A tryptophan set in a helix is the most distinctive residue of this site on barstar, a ribonuclease (barnase) inhibitor from Streptomyces. The site also includes largely hydrophobic strands, a second helical stretch and neighbouring loops.

Target sequence: MTYDPTGPLVVTVDLDGVTDKAGLMDRCARALELPDWFGRNWDALVDCLADHTVWPDGAVERGLLVVVRGWQAYATARSEEWATAREVFAEAADRTPSLTVALALGGSSEQASDQPG

The binder is an antibody Fv with this starting sequence: VH: QVQLVQSGAEVKKPGSSVKVSCKASGGNFGFYSVNWVRQAPGQGLEWMGGIFTVLDETNYAQKFQGRVTITADKSTSTAYMELSSLRSEDTAVYYCARFNVIVKIGAGAMDVWGQGTTVTVSS VL: QSVLTQPPSASGTPGQRVTISCSGSSSNIDDLGVNWYQQLPGTAPKLLIYDNNKRPSGVPDRFSGSKSGTSASLAISGLQSEDEADYYCAAWDGSLTGHVFGGGIKLTVL

Predicted complex (target, then binder):
């Protein structure tokens, strides 16, 4: 990936405080601005991630980078659900060359200007 | 391919600070984190901290908390590590490495390393 | 002490298969898995194995990795003299919120 000051559109899915599948689906729906008809299940999530018609404005032209943060506690508490979520994210990225999904490993922001996810 | 090119060797006195740079050539940091790993003479690898530049999030190893500051300049694709209150035991080679966190290829690894920067702390 | 434990040295002869071990915990190896790095004398480390058993492009298939619970192994078949190096296991540790390395193992090819 070369330097590009406009780069891909970045969407942050913040899973901090998420305790179950329903919470994960809610955070994904909010961060990606998924439509009201989103089915809130794994198959629906793959399909929406891979469907350019539901992507945030500007993402189709620029590419979409989905950053998943705050997932570690959920992954430990709900390891089987997390394994499925990882498979969903990986499958969506495999189907969709303009989509990248990255896991954030934690940390602290030096500035309080992050976009709500 | 992306290369990480680090700043040159430094000789420092105890109590001073050092700032090492790491420039990504042939690419940018994008979705990678930049991590700093040091190696004292005859010793193993020791992670100091890293920065995920997309979110400006830093992590520091507890041993270095309060002495290390890691920053990045996205416009120049350059990361920096500053270590303060230097002691003789900080004499080491300091490496930067990018950590790939892409879901579709696993949890990731440090797949590209800089050439290393020797920092010598002596009075 | 190192969060990940490796024996300090190992040896083998050309053509032999050697196995290099690494022991960790549920917060690192048994969570996000293990990576292996090779460091030739005087050089920067190089990624050899990631995600327990995956080889990056350019790493020969005579290098293989495995993991069982909190333990990991790197196997080198068809040992060659250029394999003489230090080998480090590494992992992300969720409890420490950071990367951890083993103490390194010096492989000597006799």
């Amino acid at each position: 990936m070369t330097y590009d000051p406009t780069g891909p559109l970045v969407v942050t899915v913040d899973l901090d405080g998420v305790t179950d599948k329903a919470g994960l689906m809610d955070r994904c729906a909010r961060a990606l601005e998924l439509p009201d008809w989103f089915g809130r299940n794994w198959d629906a999530l793959v399909d929406c991630l891979a469907d350019h018609t539901v992507w945030p404005d500007g993402a189709v032209e620029r590419g979409l980078l989905v950053v998943v943060r705050g997932w570690q506690a959920y992954a430990t508490a709900r390891s089987e659900e997390w394994a499925t979520a990882r498979e969903v994210f990986a499958e969506a990225a495999d189907r969709t060359p303009s989509l990248t999904v990255a896991l954030a490993l934690g940390g602290s922001s030096e500035q309080a200007s992050d976009q709500p996810g | 391919q992306v290369q990480l090119v680090q700043s040159g060797a430094e000789v420092k006195k105890p109590g001073s600070s050092v700032k090492v740079s790491c420039k990504a050539s042939g690419g940018n940091f994008g979705f990678y984190s930049v991590n700093w790993v040091r190696q004292a003479p005859g010793q193993g690898l020791e992670w100091m901290g890293g920065i995920f530049t997309v979110l400006d999030e830093t992590n520091y190893a507890q041993k270095f908390q309060g002495r290390v500051t890691i920053t990045a300049d996205k416009s120049t694709s350059t990361a920096y590590m500053e270590l303060s209150s230097l002691r003789s035991e900080d004499t080491a080679v300091y490496y930067c490495a990018r950590f790939n966190v892409i879901v579709k290829i696993g949890a990731g690894a440090m797949d590209v390393w800089g050439q290393g920067t020797t920092v010598t702390v002596s009075s | 002490q190192s969060v990940l434990t490796q024996p300090p040295s190992a040896s083998g002869t050309p053509g032999q298969r050697v196995t290099i071990s690494c022991s960790g915990s549920s917060s690192n190896i048994d969570d996000l898995g293990v990576n292996w790095y090779q460091q030739l004398p005087g050089t920067a480390p190089k990624l050899l194995i990631y995600d327990n058993n995956k080889r990056p492009s350019g790493v020969p298939d005579r290098f293989s990795g495995s993991k069982s619970g909190t333990s990991a192994s790197l196997a080198i078949s068809g040992l060659q003299s250029e394999d003489e190096a230090d080998y480090y296991c590494a992992a992300w540790d969720g409890s420490l919120t950071g990367h951890v390395f083993g103490g390194g193992i010096k492989l000597t090819v006799l």

Its heavy and light chains take the prefixes H: and L:, and residues without a prefix belong to the target. Numbering runs sequentially along each chain and follows no antibody scheme. All structures and binding changes described here are computed, and none has been measured in an experiment.

In the starting model, H:Val101 and H:Val103 of CDR-H3 form backbone hydrogen bonds with Leu103 and Val101 of a target strand. CDR-H1 and CDR-H2 cover Val10, Leu65 and Val67, and H:Glu57 forms a salt bridge with Arg69. L:Leu32 rests on the tryptophan, Trp71. Each variant is built on and compared with the working design, meaning the best design up to that point.

## Variant 1: H:T58Y

H:T58Y leaves computed binding about level. This CDR-H2 position bonds to Ser108 through the backbone, which either residue can do. The tyrosine also lies against Ser108 and Glu110 and hydrogen-bonds to the Glu110 backbone. These extra contacts near the target's C-terminus bring no clear benefit, and threonine stays.

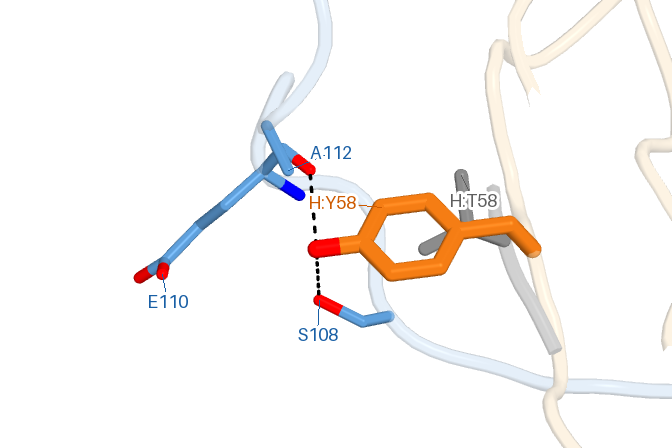
H:T58Y is shown with Ser108, Glu110 and Ala112, with the old side chain gray, the new one orange and target residues blue. Here and below, any dashes link polar atoms that lie close in one sampled model; the discussion ignores those that don't recur across predictions.

## Variant 2: H:K104N + L:G94D

With H:K104N + L:G94D, computed binding goes up. In CDR-H3, the lysine contacts only Ala90, whereas asparagine sits against Ala90, Ala93 and Asp94 and hydrogen-bonds to the aspartate. A short amide plausibly suits this helix face, where small alanines allow a close approach. In CDR-L3, L:Asp94 grazes Gln72, while the glycine has no stable contact.

The pose also shifts, and neither substitution can be credited alone. Both enter the working design.

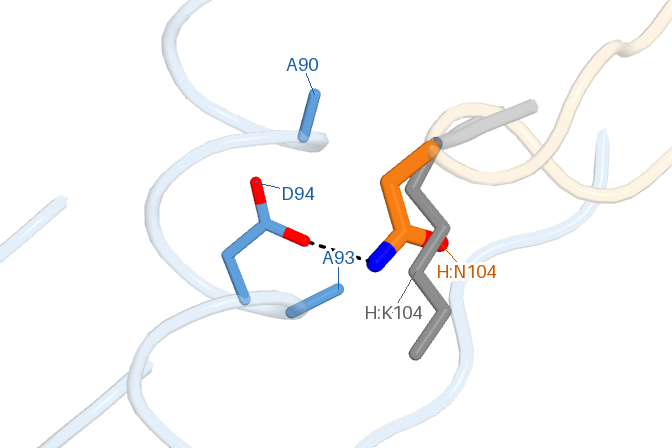
H:K104N is shown beside Ala90, Ala93 and Asp94.

## Variant 3: H:N59F + L:L32V

H:N59F + L:L32V sends computed binding down. Phenylalanine cannot reproduce the hydrogen bond from H:Asn59 in CDR-H2 to the Gly106 backbone, and it finds no lasting partner. In CDR-L1, the leucine contacts Trp71 and Leu105, but the shorter valine only brushes Gln72 and Leu105.

The binder repositions, losing the backbone bond to Ser108 while gaining contacts that include a salt bridge from L:Asp51 to Arg86. The losses appear to outweigh the gains, although each substitution's share is unknown. Neither is kept.

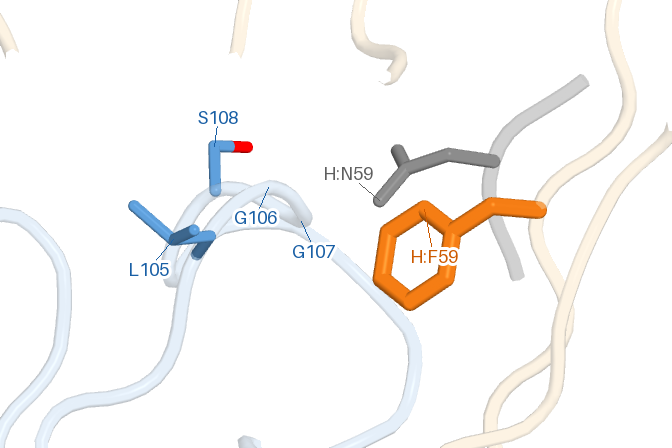
H:N59F is shown with the target loop from Leu105 to Ser108.

## Variant 4: H:G30R

H:G30R takes computed binding up. Glycine at this CDR-H1 position makes no persistent contact, while arginine reaches the Pro5 backbone. Its length and hydrogen-bond donors probably suit an accessible carbonyl in the target's N-terminal loop. An accompanying change of pose, in which L:Asp31 gains a hydrogen bond to Thr76, may contribute too. The arginine is carried forward.

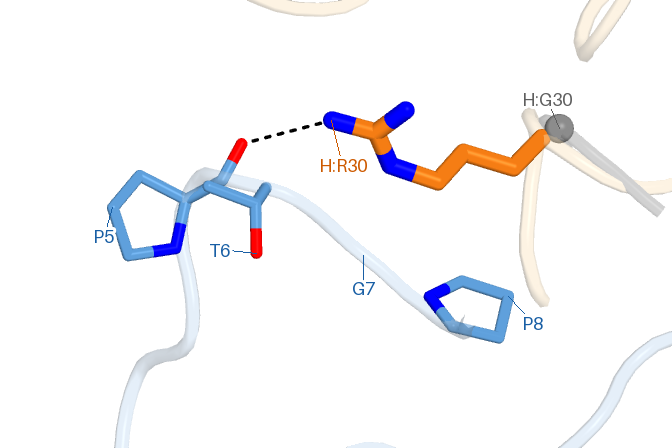
H:G30R is shown near Pro5, Thr6, Gly7 and Pro8.

## Variant 5: H:R30A

After H:R30A, computed binding goes down. A methyl side chain cannot bond to the Pro5 backbone, and the alanine makes no other stable contact. The light chain also loses its hydrogen bond to Thr76 and its contact with Gln72. This supports a role for the arginine, either directly or through the pose, and it remains in place.

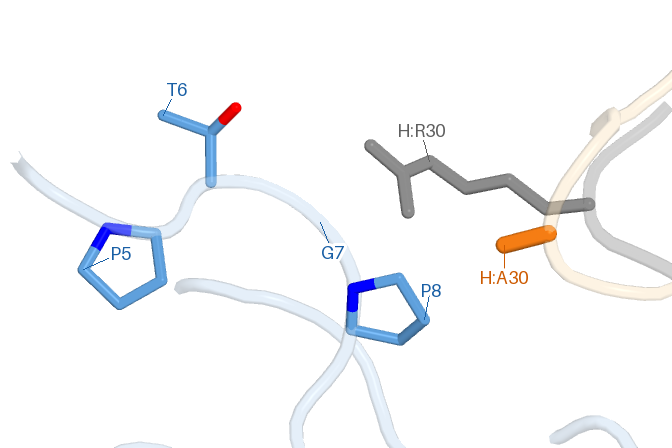
H:R30A is shown alongside the target segment from Pro5 to Pro8.

## Variant 6: L:G33D

L:G33D has little effect on computed binding. The new CDR-L1 aspartate just reaches Arg86, which the glycine does not contact, but forms no salt bridge. Meanwhile, L:Asp31 trades its hydrogen bond to Thr76 for simple contact, and L:Leu32 leaves Trp71. Small gains and losses may cancel here, and the working design is unchanged.

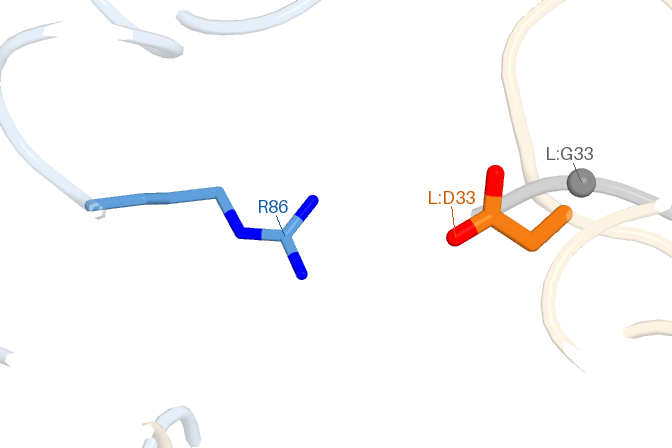
L:G33D is shown with Arg86.

## Variant 7: H:V101I

With H:V101I, computed binding goes down. The isoleucine preserves the valine's backbone bond to Leu103 and adds packing against Ala102 and Leu103. Elsewhere, H:Arg30 gains a salt bridge with Asp4. These apparently favorable contacts do not explain the decline. Valine is retained.

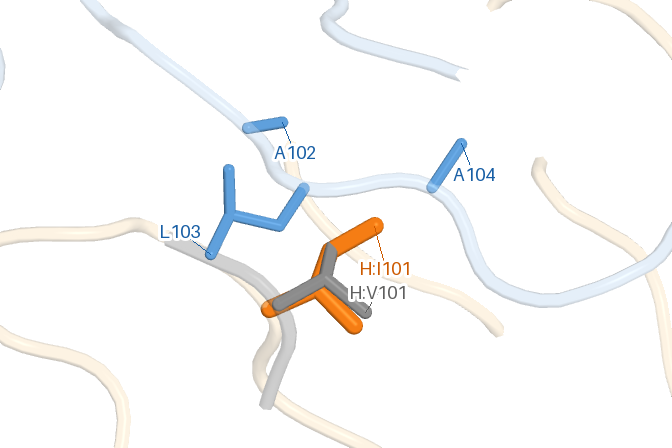
H:V101I is shown against Ala102, Leu103 and Ala104.

## Variant 8: H:V103I

H:V103I brings computed binding down. Both residues fit among Phe89, Ala90, Val101 and Leu103, where helix meets strand, and both bond to the Val101 backbone. The extra carbon thus finds no new partner, and neighbouring H:Asn104 loses contact with Ala93. Valine may already fill the available space, and it stays.

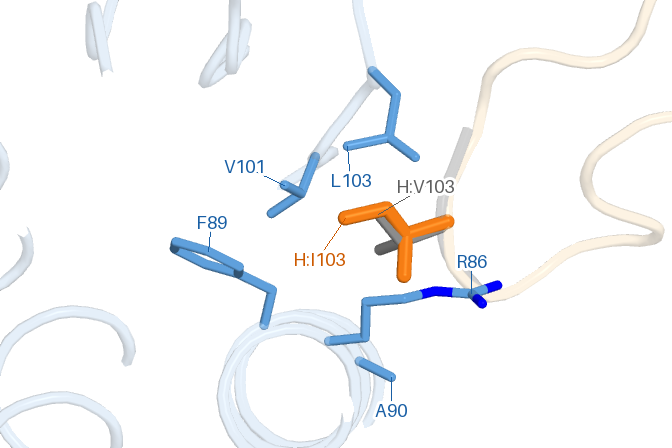
H:V103I is shown among Arg86, Phe89, Ala90, Val101 and Leu103.

## Variant 9: L:D31S

When L:D31S is introduced, computed binding goes down. The CDR-L1 aspartate hydrogen-bonds to Thr76, whereas serine holds no steady contact, perhaps because it is too short to make that bond. Contacts from H:Asn104 to Ala93 and from L:Asp94 to Gln72 also disappear, and added CDR-H2 packing does not appear to compensate. The working design keeps its aspartate.

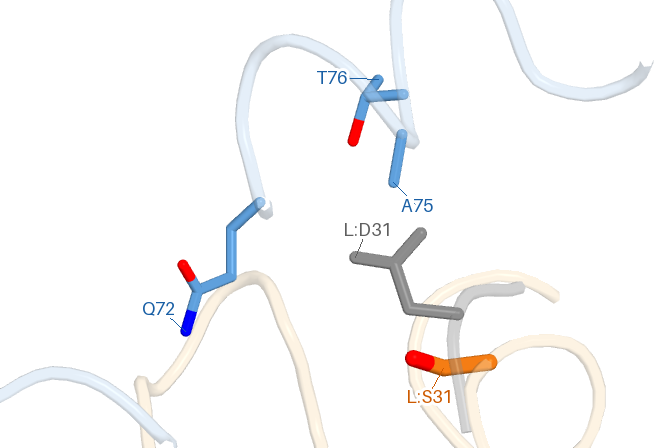
L:D31S is shown with Gln72, Ala75 and Thr76.

## Variant 10: H:R30L + H:K104 position, H:N104M

H:R30L + H:N104M drives computed binding sharply down. Both substitutions replace a hydrogen-bonding side chain with a hydrophobic one. Leucine gives up the bond to Pro5 and only skims Pro8 and Leu65. Methionine abandons Ala90, Ala93 and Asp94 for Phe89, Val101 and Leu103, which are partners of H:Val103.

In the altered pose, H:Val103 loses Phe89 and Ala90, suggesting that methionine competes for its pocket. The cost cannot be divided between the substitutions, and both are discarded.

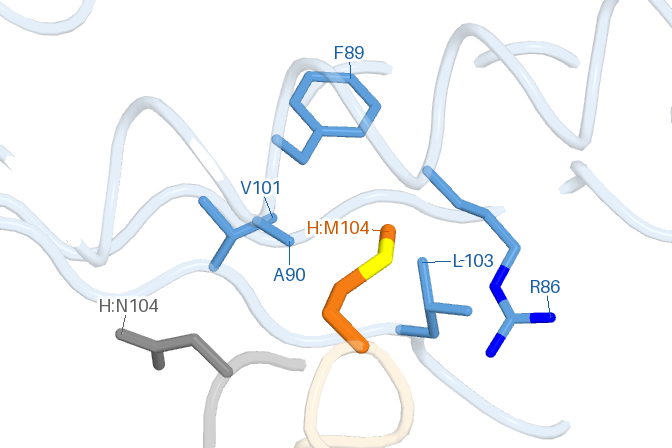
H:N104M is shown with Arg86, Phe89, Ala90, Val101 and Leu103, with the old binder superimposed on the new pose.

## Variant 11: H:S33E + H:F99Y + L:G33D

For H:S33E + H:F99Y + L:G33D, computed binding goes up. H:Glu33 in CDR-H1 lightly touches Leu105, where serine has no stable contact. H:Tyr99 in CDR-H3 maintains the phenylalanine's aromatic packing on the same leucine. L:Asp33, replacing an unengaged glycine, now forms a salt bridge with Arg86.

That charge pair is a plausible contributor, but L:G33D alone is neutral in variant 6. The gain therefore seems to require at least one of the heavy-chain substitutions. All three join the working design.

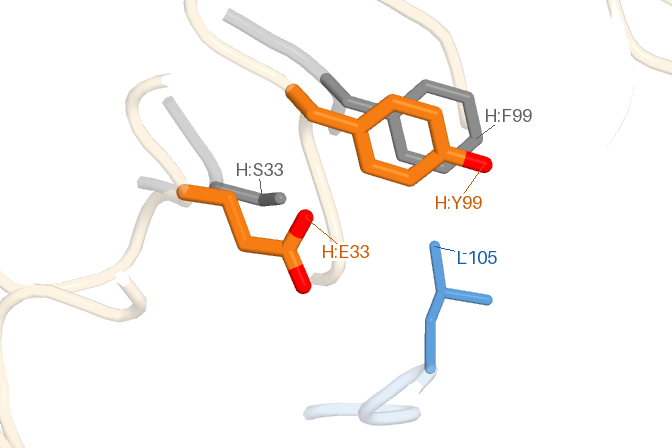
H:S33E + H:F99Y is shown around Leu105.

## Variant 12: H:V54L + H:V101I + L:D31S

With H:V54L + H:V101I + L:D31S, computed binding holds roughly steady. Each new residue keeps its predecessor's partners: H:Leu54 in CDR-H2 meets Leu65, H:Ile101 meets Ala102 and the Leu103 backbone, and L:Ser31 meets Thr76.

H:V101I and L:D31S are each unfavorable alone in the earlier working design, so context seems to matter. Here L:Asp31 touches Thr76 without a hydrogen bond, which may leave less to lose. None of the substitutions is adopted.

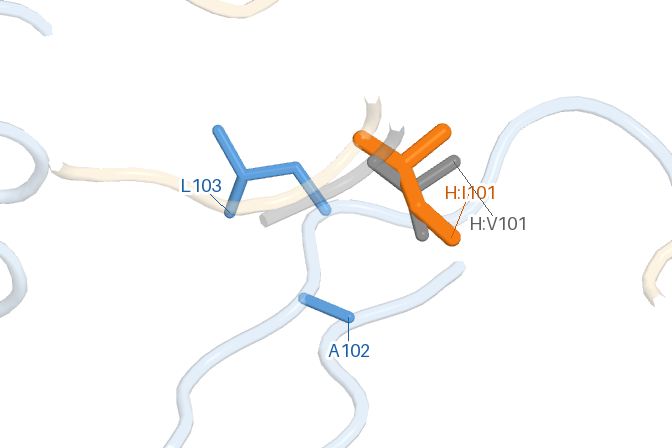
H:V101I is shown next to Ala102 and Leu103.

## Variant 13: H:I102E

H:I102E moves computed binding down. Either side chain lies against Thr100, so the contacts alone give no explanation. One possibility is that glutamate, between the strand-pairing valines of CDR-H3, sheds water without finding a positive partner. Isoleucine remains.

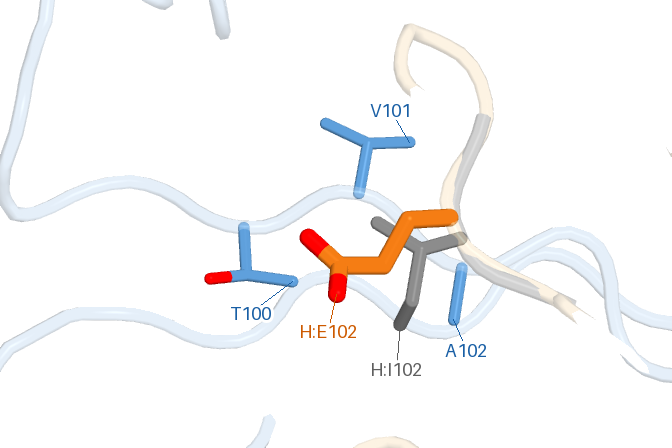
H:I102E is shown with Thr100, Val101 and Ala102.

## Variant 14: H:V54L + H:V101I + H:V103I

Under H:V54L + H:V101I + H:V103I, computed binding goes down. H:Leu54 reaches Val10 as well as Leu65, and H:Ile101 adds packing against Leu103. The backbone bonds survive, but H:Ile103 exchanges Phe89 and Ala90 for Arg86, and H:Asn104 loses Ala93 as it does in variant 8. Crowding at the helix would fit both results, although this variant does not isolate it. The valines are kept.

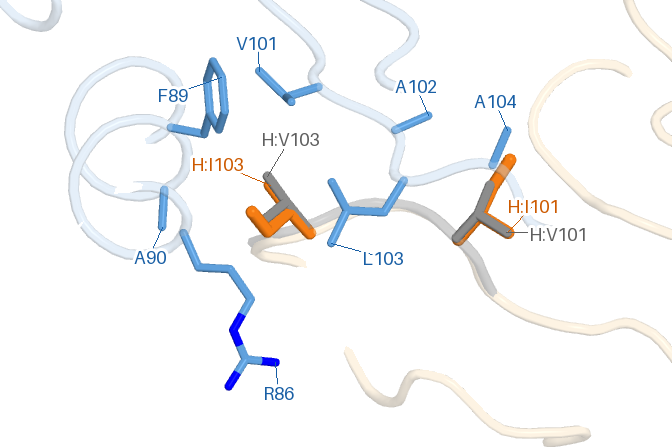
H:V101I + H:V103I is shown with Arg86, Phe89, Ala90 and the segment from Val101 to Ala104.

## The resulting design

Variant 11 is the best design overall, with computed binding far above that of the start. It carries H:G30R + H:S33E + H:F99Y + H:K104N + L:G33D + L:G94D, and its interface is predicted with confidence.

Final sequence: VH: QVQLVQSGAEVKKPGSSVKVSCKASGGNFRFYEVNWVRQAPGQGLEWMGGIFTVLDETNYAQKFQGRVTITADKSTSTAYMELSSLRSEDTAVYYCARYNVIVNIGAGAMDVWGQGTTVTVSS VL: QSVLTQPPSASGTPGQRVTISCSGSSSNIDDLDVNWYQQLPGTAPKLLIYDNNKRPSGVPDRFSGSKSGTSASLAISGLQSEDEADYYCAAWDDSLTGHVFGGGIKLTVL

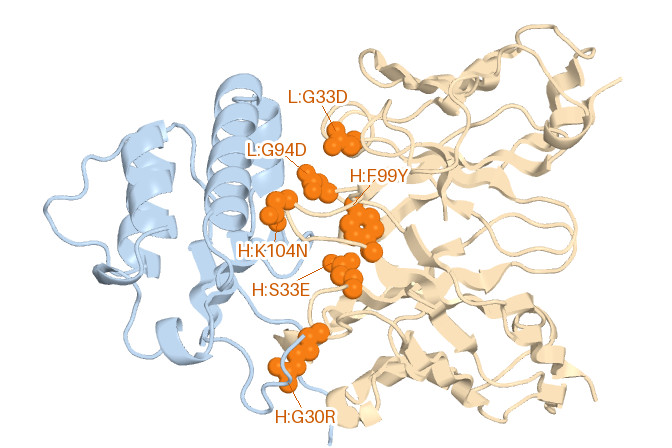
The whole complex is shown with the target pale blue, the binder pale orange and side chains that differ from the start as orange spheres.

## What the predictions favor

The predictions favor a CDR-H3 that pairs its backbone with the target strand from Val101 to Leu103. The preferred side chains are compact H:Val101 and H:Val103, nonpolar H:Ile102, and the short amide of H:Asn104 facing Asp94. Around this core, H:Phe31, H:Phe52, H:Val54 and H:Leu55 cover the hydrophobic strands, while aromatic H:Tyr99 and L:Trp92 meet Leu105. Most of these surrounding positions are not varied, so their roles rest on modelled contacts.

At the rim, the favored design pairs H:Glu57 with Arg69 and L:Asp33 with Arg86, the latter in company with H:Glu33 and H:Tyr99. L:Asp31 and L:Asp94 lie against polar Thr76 and Gln72. H:Arg30 is preferred to glycine or alanine, although its bond to Pro5 is not among the final model's contacts.

The predictions disfavor extra bulk at H:Val103, a negative charge at H:Ile102, and replacing hydrogen-bonding side chains with ones that lose the bond. Additional contacts alone do not reliably raise computed binding.